# Tuning a nanobody against the UPF0215 protein NTE_01410

The surface that the starting nanobody covers on NTE_01410, a UPF0215 protein from the TACK group of archaea, consists of a β-strand, a neighbouring helix and the loop that follows it. The strand offers backbone hydrogen bonds, and the helix offers a face for side chains to rest against. Nothing here was measured in an assay: the structures and all effects on binding are a model's predictions.

Target sequence: MRVFAIAESFRKAAKSSVLAGVVMRRDLVIDGMAFGRATVGGDDATGAIVSMYASLGRDDVNCILLDGLVISMYNIIDGEQVMQGTGLPVIAITFEDSKGLEGAIRHHFQQGWEEKVEKYRRLGVRERVTLKTGKALYTRCWGITQKRATAVLNAFTLQGALPEPIKVAKISARSALSL

Starting nanobody: EVQLVESGGGLVQAGGSLRLFCAASGFPLRNHVMAWLRQAPGKRREWVADIYTKRYAKYADSVKDRFTISRDNAKNTVSLQMNSLKPEDTAIYFCARRGDVIVVQGGRIIVNYDYWGQGTQVTVSS

Residues are numbered sequentially along each chain, not by an antibody scheme. At the start, the binder's CDR3 makes the contacts. Its I102 and V104 pair backbone to backbone with target F35 and M33. V101 rests on target S51, M52 and S55, V103 on target A34, S55 and L56, and D100 on target R37. Q105 hydrogen-bonds to target L56 and R58.

Each mutant is made from the running best and compared with it. Mutations come in pairs, so an outcome belongs to the pair.

## Mutant 1

With K54->E in CDR2 and Y113->K in CDR3, the nanobody is predicted to bind much more tightly. Neither position touches the target steadily before or after, so their own contacts do not explain the gain.

The pose shifts, however. Binder V33 reaches target S51, Y52 reaches target G47, and T53 hydrogen-bonds to the backbone of target G85, while D100 leaves target R37. The broader footprint may be what helps. This mutant becomes the running best.

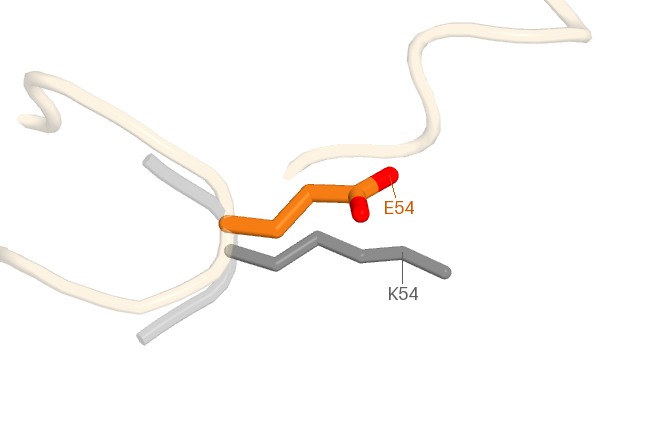
K54->E, with the old binder laid onto the new pose and no target residue near enough to draw; close-ups show old side chains in gray, new ones in orange and target residues in blue. The close-ups each come from a single predicted structure, whose polar contacts are dashed; only those that persist from model to model count as bonds in the text.

## Mutant 2

K58->D and I102->R greatly reduce predicted binding. Binder K58 forms a salt bridge and a backbone hydrogen bond with target D43. Aspartate makes neither and carries the same charge as that partner, a likely cost. R102 keeps the backbone bond to target F35, but binder R55 loses target Q84. The running best stands.

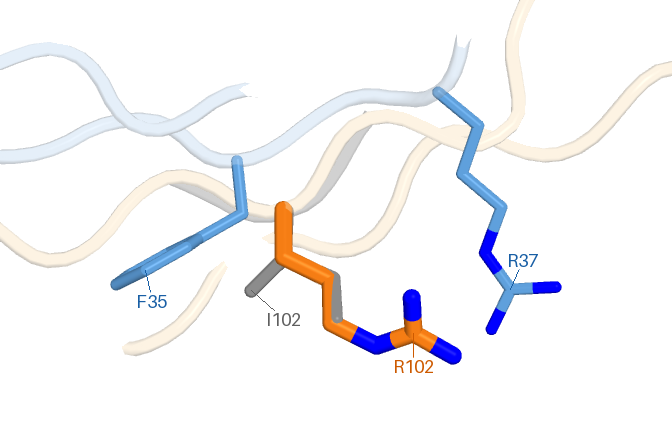
I102->R beside target F35 and R37.

## Mutant 3

Combining K58->V with V104->I gives a nanobody predicted to bind more weakly. Valine gives up the bonds to target D43, and binder R55 again leaves target Q84. I104 keeps its backbone pairing and adds contact with target F35, while binder N112 gains a hydrogen bond to target S55. In this setting the losses seem to outweigh the gains, and the pair is dropped.

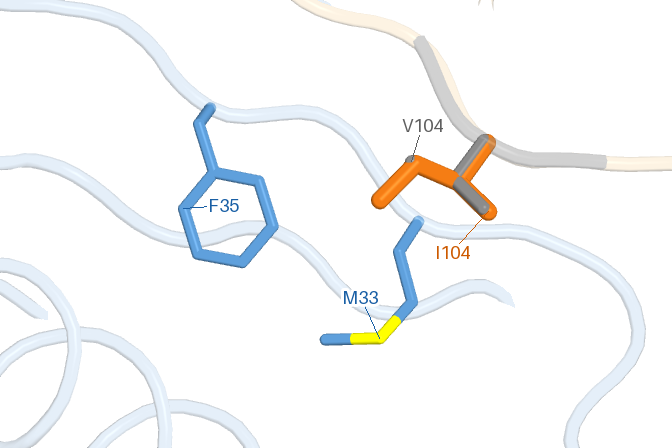
V104->I with target M33 and F35.

## Mutant 4

When R98->H accompanies V104->I, predicted binding is reduced. I104 again pairs with target M33 and leans on target F35. Neither arginine nor histidine at binder position 98 has a lasting target contact, so the contacts leave this decline unexplained. Mutant 1 remains the running best.

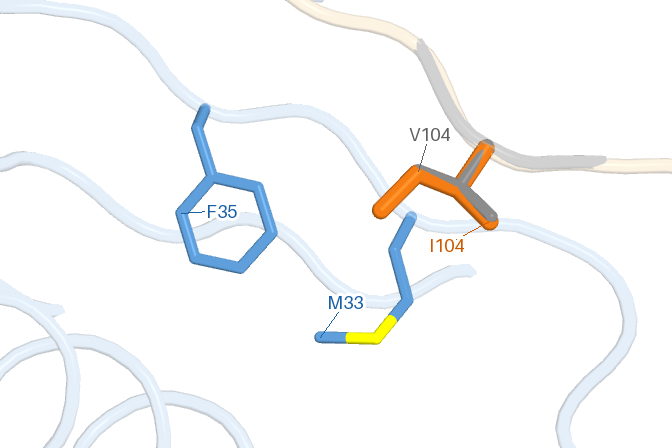
V104->I in this mutant, next to target M33 and F35.

## Mutant 5

The mutant carrying Y52->N and N112->R is predicted to bind far more weakly. In the running best, Y52 lies against target G47 and V50, and N112 grazes target S55. The mutant cannot be placed reliably on the target, so its contacts are unknown. Losing an aromatic ring against the helix is one possible cause. Neither mutation is kept.

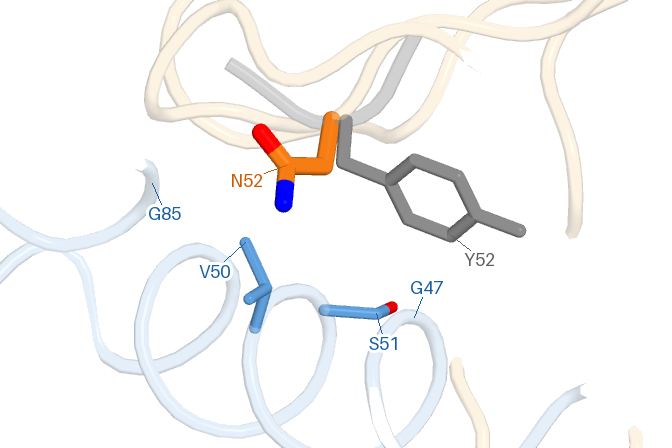
Y52->N, laid onto the earlier pose, with target G47, V50, S51 and G85.

## Mutant 6

T53->N and V104->I improve predicted binding. Threonine bonds only to the backbone of target G85, whereas asparagine reaches the backbones of both Q84 and G85, a task suited to its longer, amide-tipped side chain. Isoleucine's extra carbon again meets target F35.

Elsewhere, binder N31 gains a backbone bond with target S55, V33 meets target V50, and Y52 trades target G47 for G85. Binder R55 and Y56 lose target Q84 and T46, respectively. Both mutations enter the running best.

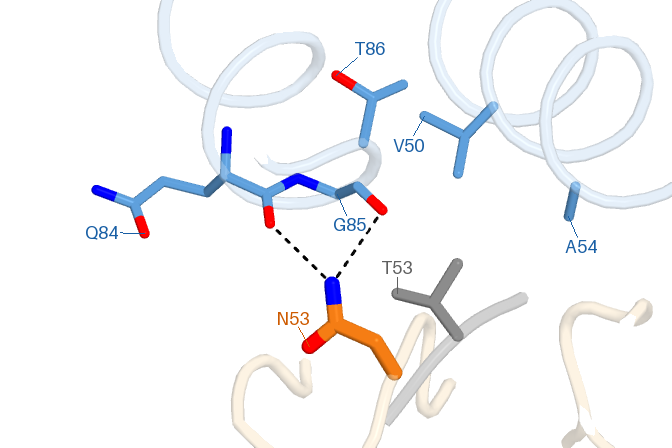
T53->N among target V50, A54, Q84, G85 and T86.

## Mutant 7

After N31->V and H32->Y in CDR1, predicted binding is sharply reduced. V31 touches target V50 and G85 but lacks the backbone bond to target S55. Y32, like the histidine before it, only skims the helix. Binder V33, Y52 and N53 each lose a contact, suggesting that the altered loop displaces its neighbours. The pair is discarded.

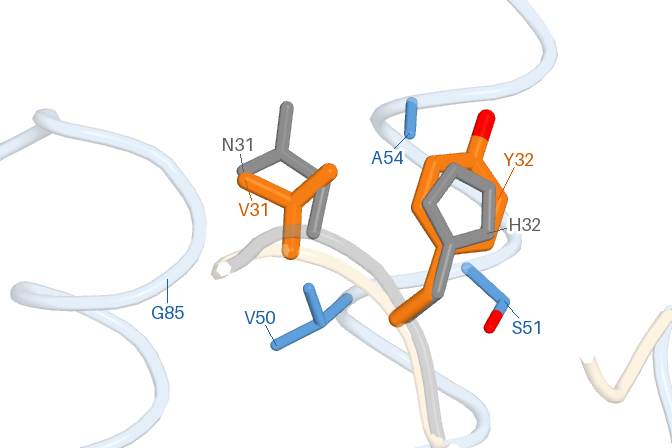
N31->V and H32->Y near target V50, S51, A54 and G85, with the old binder laid onto the new pose.

## Mutant 8

Y52->F together with G99->L leaves the nanobody predicted to bind much more weakly. Tyrosine sits on target V50 and G85, but phenylalanine only brushes target T39. L99 makes a faint contact with target S51 where glycine has no steady one, and binder K58 loses a hydrogen bond to target Q81. The missing hydroxyl or the loss of glycine's flexibility could be responsible. Mutant 6 remains the running best.

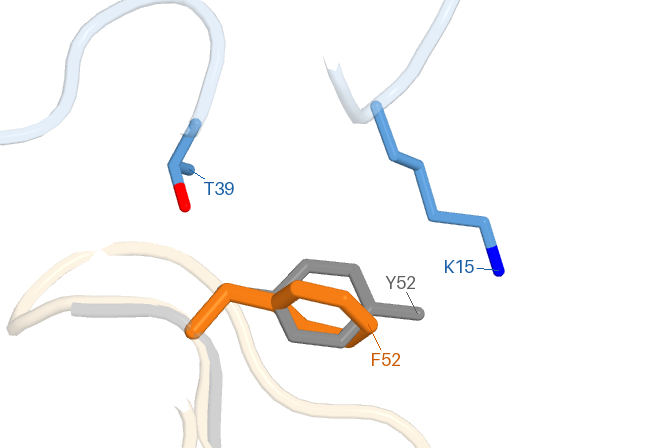
Y52->F with target K15 and T39, the old binder laid onto the new pose.

## Mutant 9

With N31->D and D100->I, predicted binding is greatly reduced. Beforehand, N31 shares a backbone bond with target S55, and D100 lightly touches target F35, G36 and R37. The model finds no trustworthy placement for the mutant, so there are no new contacts to explain the loss. Both mutations are set aside.

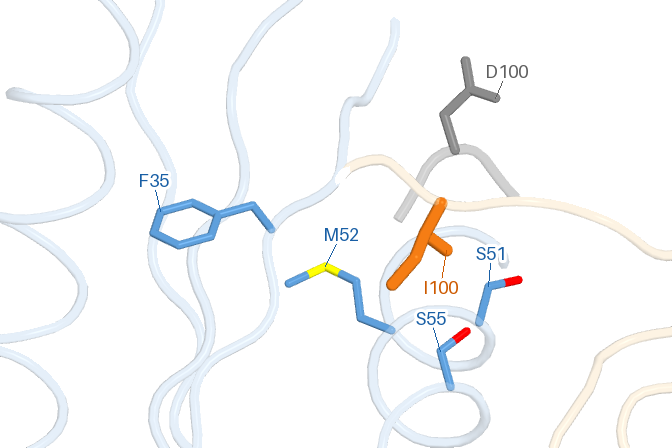
D100->I with target F35, S51, M52 and S55.

## Mutant 10

A nanobody bearing Y52->Q and V101->N is predicted to bind far more weakly. Q52 holds on to target V50 but loses G85. N101 exchanges valine's packing against target S51, M52 and S55 for a hydrogen bond to S55. Polar amides appear to be poor substitutes for the packing surfaces removed, and the running best is unchanged.

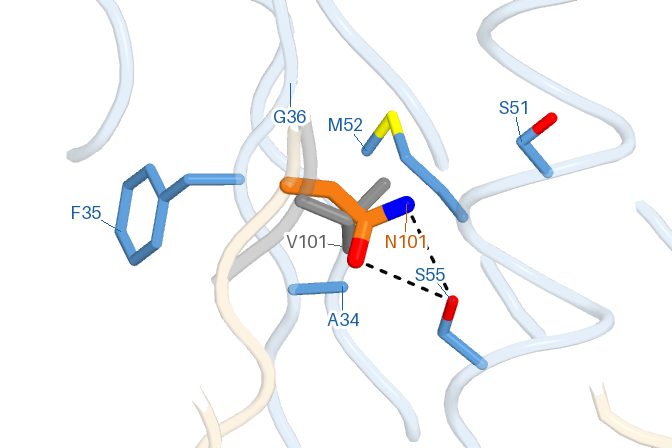
V101->N among target A34, F35, G36, S51, M52 and S55.

## Mutant 11

K58->V and D114->N yield a nanobody predicted to bind more tightly. V58 keeps lysine's packing against target Q81 without its hydrogen bond, and binder Y52 gains contact with target G47 and Q81. Binder position 114 has no stable contact in either form.

Compare mutant 3, where K58->V removes a salt bridge to target D43. Here the lysine already faces target Q81, so replacing it may cost less, although D114->N could also contribute. This is the new running best.

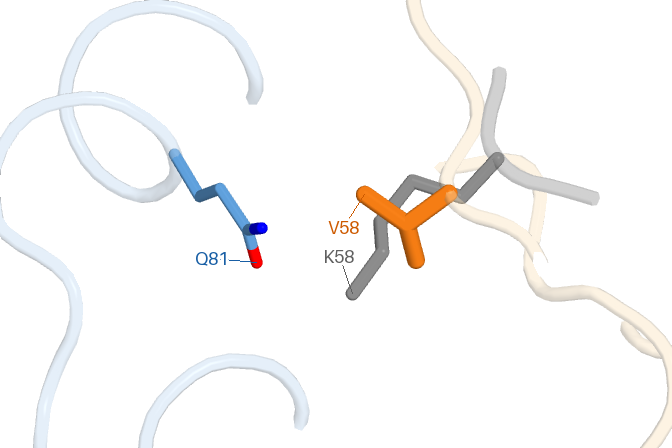
K58->V beside target Q81.

## Mutant 12

I102->Y and N112->D reduce predicted binding. Y102 retains the backbone bond to target F35, and D112 retains the hydrogen bond to target S55, so these contacts offer no clear explanation. The visible loss lies elsewhere, between binder Y52 and target Q81. Neither mutation is carried forward.

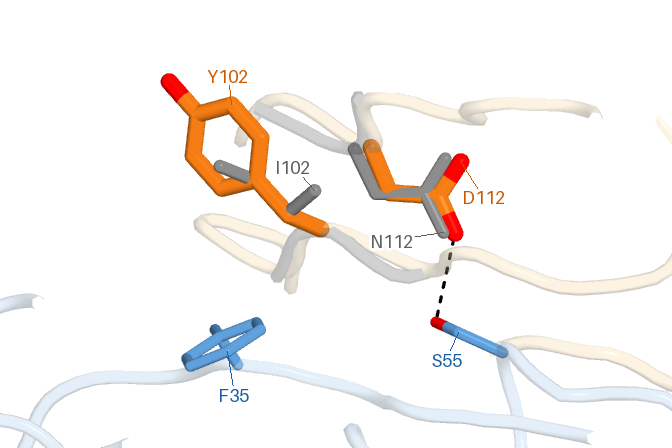
I102->Y and N112->D with target F35 and S55.

## Mutant 13

With Y56->L and I104->N, the nanobody is predicted to bind much more weakly. Y56 lies against target Q81 and Q84, and I104 engages target M33 and F35, but neither replacement holds a contact. The pose shifts, and binder Y52 and V58 both leave target Q81. Loosening the helix and strand contacts together probably explains the drop. The pair is rejected.

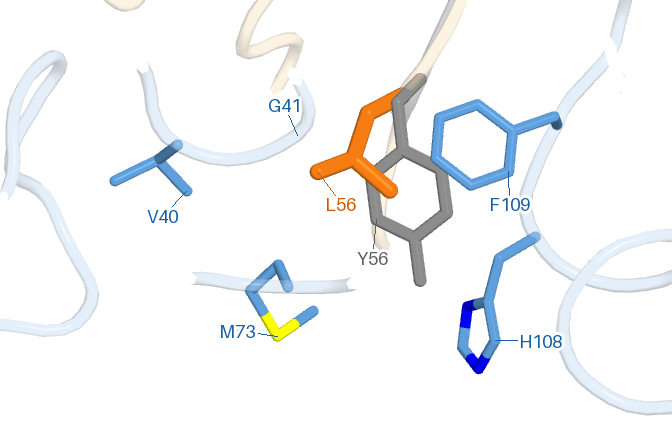
Y56->L with target V40, G41, M73, H108 and F109, the old binder laid onto the new pose.

## Mutant 14

Y56->R and I104->V strongly reduce predicted binding. R56 still touches target Q84, but hydrogen-bonds to target Q81 in place of tyrosine's packing. V104 preserves the backbone bond to target M33 while losing F35, and binder Y52 leaves target Q81. The new hydrogen bond apparently cannot repay the lost packing. Mutant 11 stays the running best.

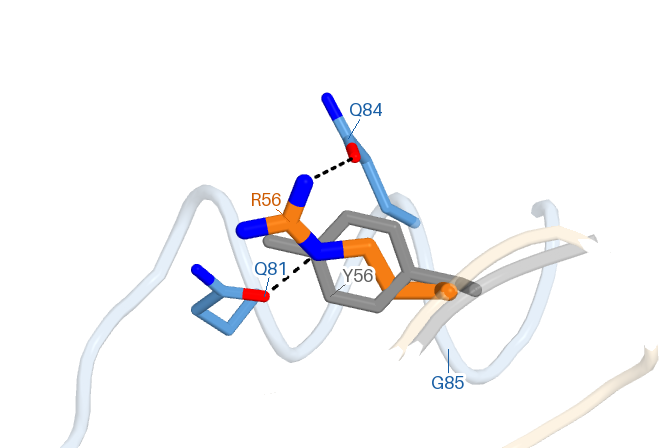
Y56->R against target Q81, Q84 and G85.

## Mutant 15

Following V101->Y and V103->N, predicted binding is much reduced. Of valine's partners, target S51, M52 and S55, the bulkier Y101 keeps only S55. N103 stays on target L56, reaches A34 and now hydrogen-bonds to S55. Binder Q105 gains packing on target L56, while N112 loses its bond to target S55. As in mutant 10, this patch seems to prefer compact nonpolar side chains. The valines stay.

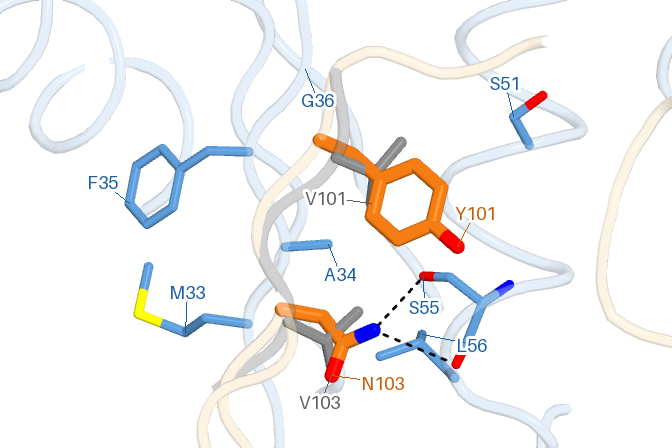
V101->Y and V103->N among target A34, F35, S51, S55 and L56.

## Mutant 16

The combination of Y56->F and V58->R is predicted to bind far more weakly. F56 keeps target Q81 and Q84 and adds G85. R58 only grazes target Q81, where valine packs, and binder Y52 loses that residue too. The long, charged arginine may fit poorly here, though the missing tyrosine hydroxyl cannot be ruled out. The running best is retained.

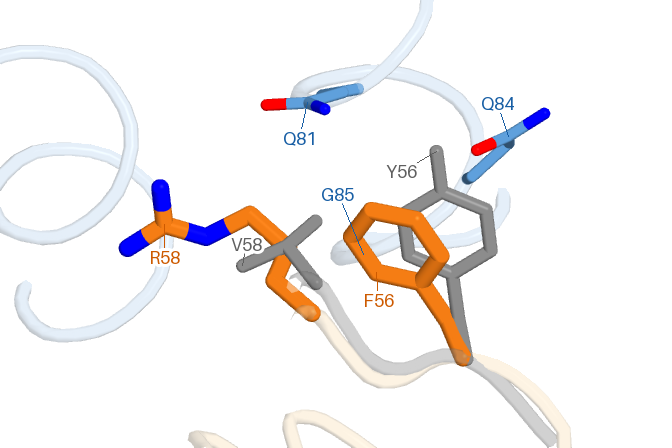
Y56->F and V58->R near target Q81, Q84 and G85.

## Mutant 17

N31->G and V58->A reduce predicted binding by a wide margin. G31 loses the backbone bond to target S55 and merely brushes A54, while A58 scarcely reaches target Q81. Binder Y52 and Y56 also leave target Q81, and N53 loses its bond to target G85, although framework D61 gains contact with target E115. A more flexible CDR1 and a smaller side chain in CDR2 may leave their neighbours unsupported. The pair is not kept.

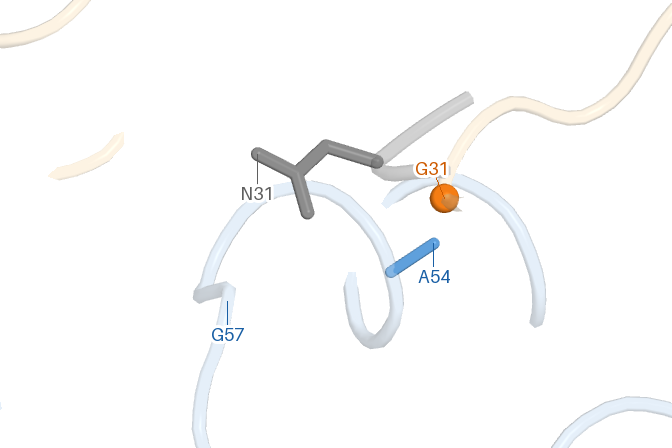
N31->G with target A54 and G57.

## The final design

Mutant 11 is the overall best and is predicted to bind much more tightly than the starting nanobody, with a confidently modelled interface. It carries T53->N, K54->E, K58->V, V104->I, Y113->K and D114->N.

Final sequence: EVQLVESGGGLVQAGGSLRLFCAASGFPLRNHVMAWLRQAPGKRREWVADIYNERYAVYADSVKDRFTISRDNAKNTVSLQMNSLKPEDTAIYFCARRGDVIVIQGGRIIVNKNYWGQGTQVTVSS

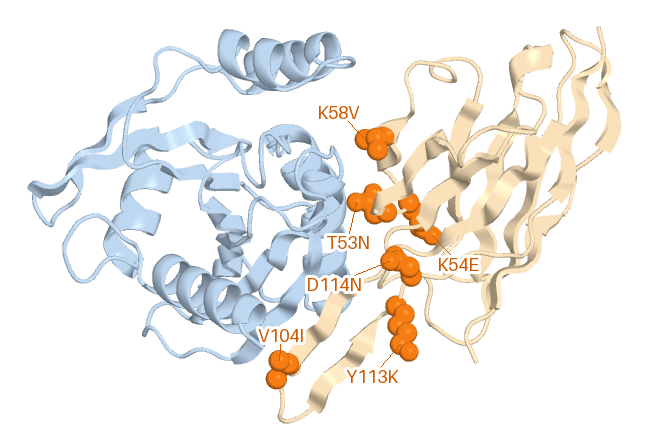
The whole final complex, with the target in pale blue, the binder in pale orange and side chains that differ from the start as orange spheres.

## What this target wants from a binder

The predictions favor a CDR3 that pairs with the target strand, through the backbones of binder positions 102 and 104 against target F35 and M33. Isoleucine at 104 adds packing on target F35, though it appears in both improved and weakened mutants. Compact nonpolar side chains at binder 101 and 103 suit the helix around target S51, M52, S55 and L56. Nearby, binder N112 and the backbone of N31 hydrogen-bond to target S55, and Q105 to target L56 and R58.

They also favor a second hold, made by CDR2 around target Q81, Q84 and G85. It uses tyrosines at binder 52 and 56 for packing, asparagine at 53 to bond with the target backbone and, in the final arrangement, valine at 58. Binder E54, K113 and N114 arrive in improved pairs, but have no steady contacts to explain their role.

With the caution that no mutation is tested alone, the predictions disfavor replacing either tyrosine or binder N31, trading the nonpolar CDR3 side chains for amides, and putting arginine or alanine at binder 58. Mutants that give up packing for a new hydrogen bond are repeatedly predicted to bind more weakly.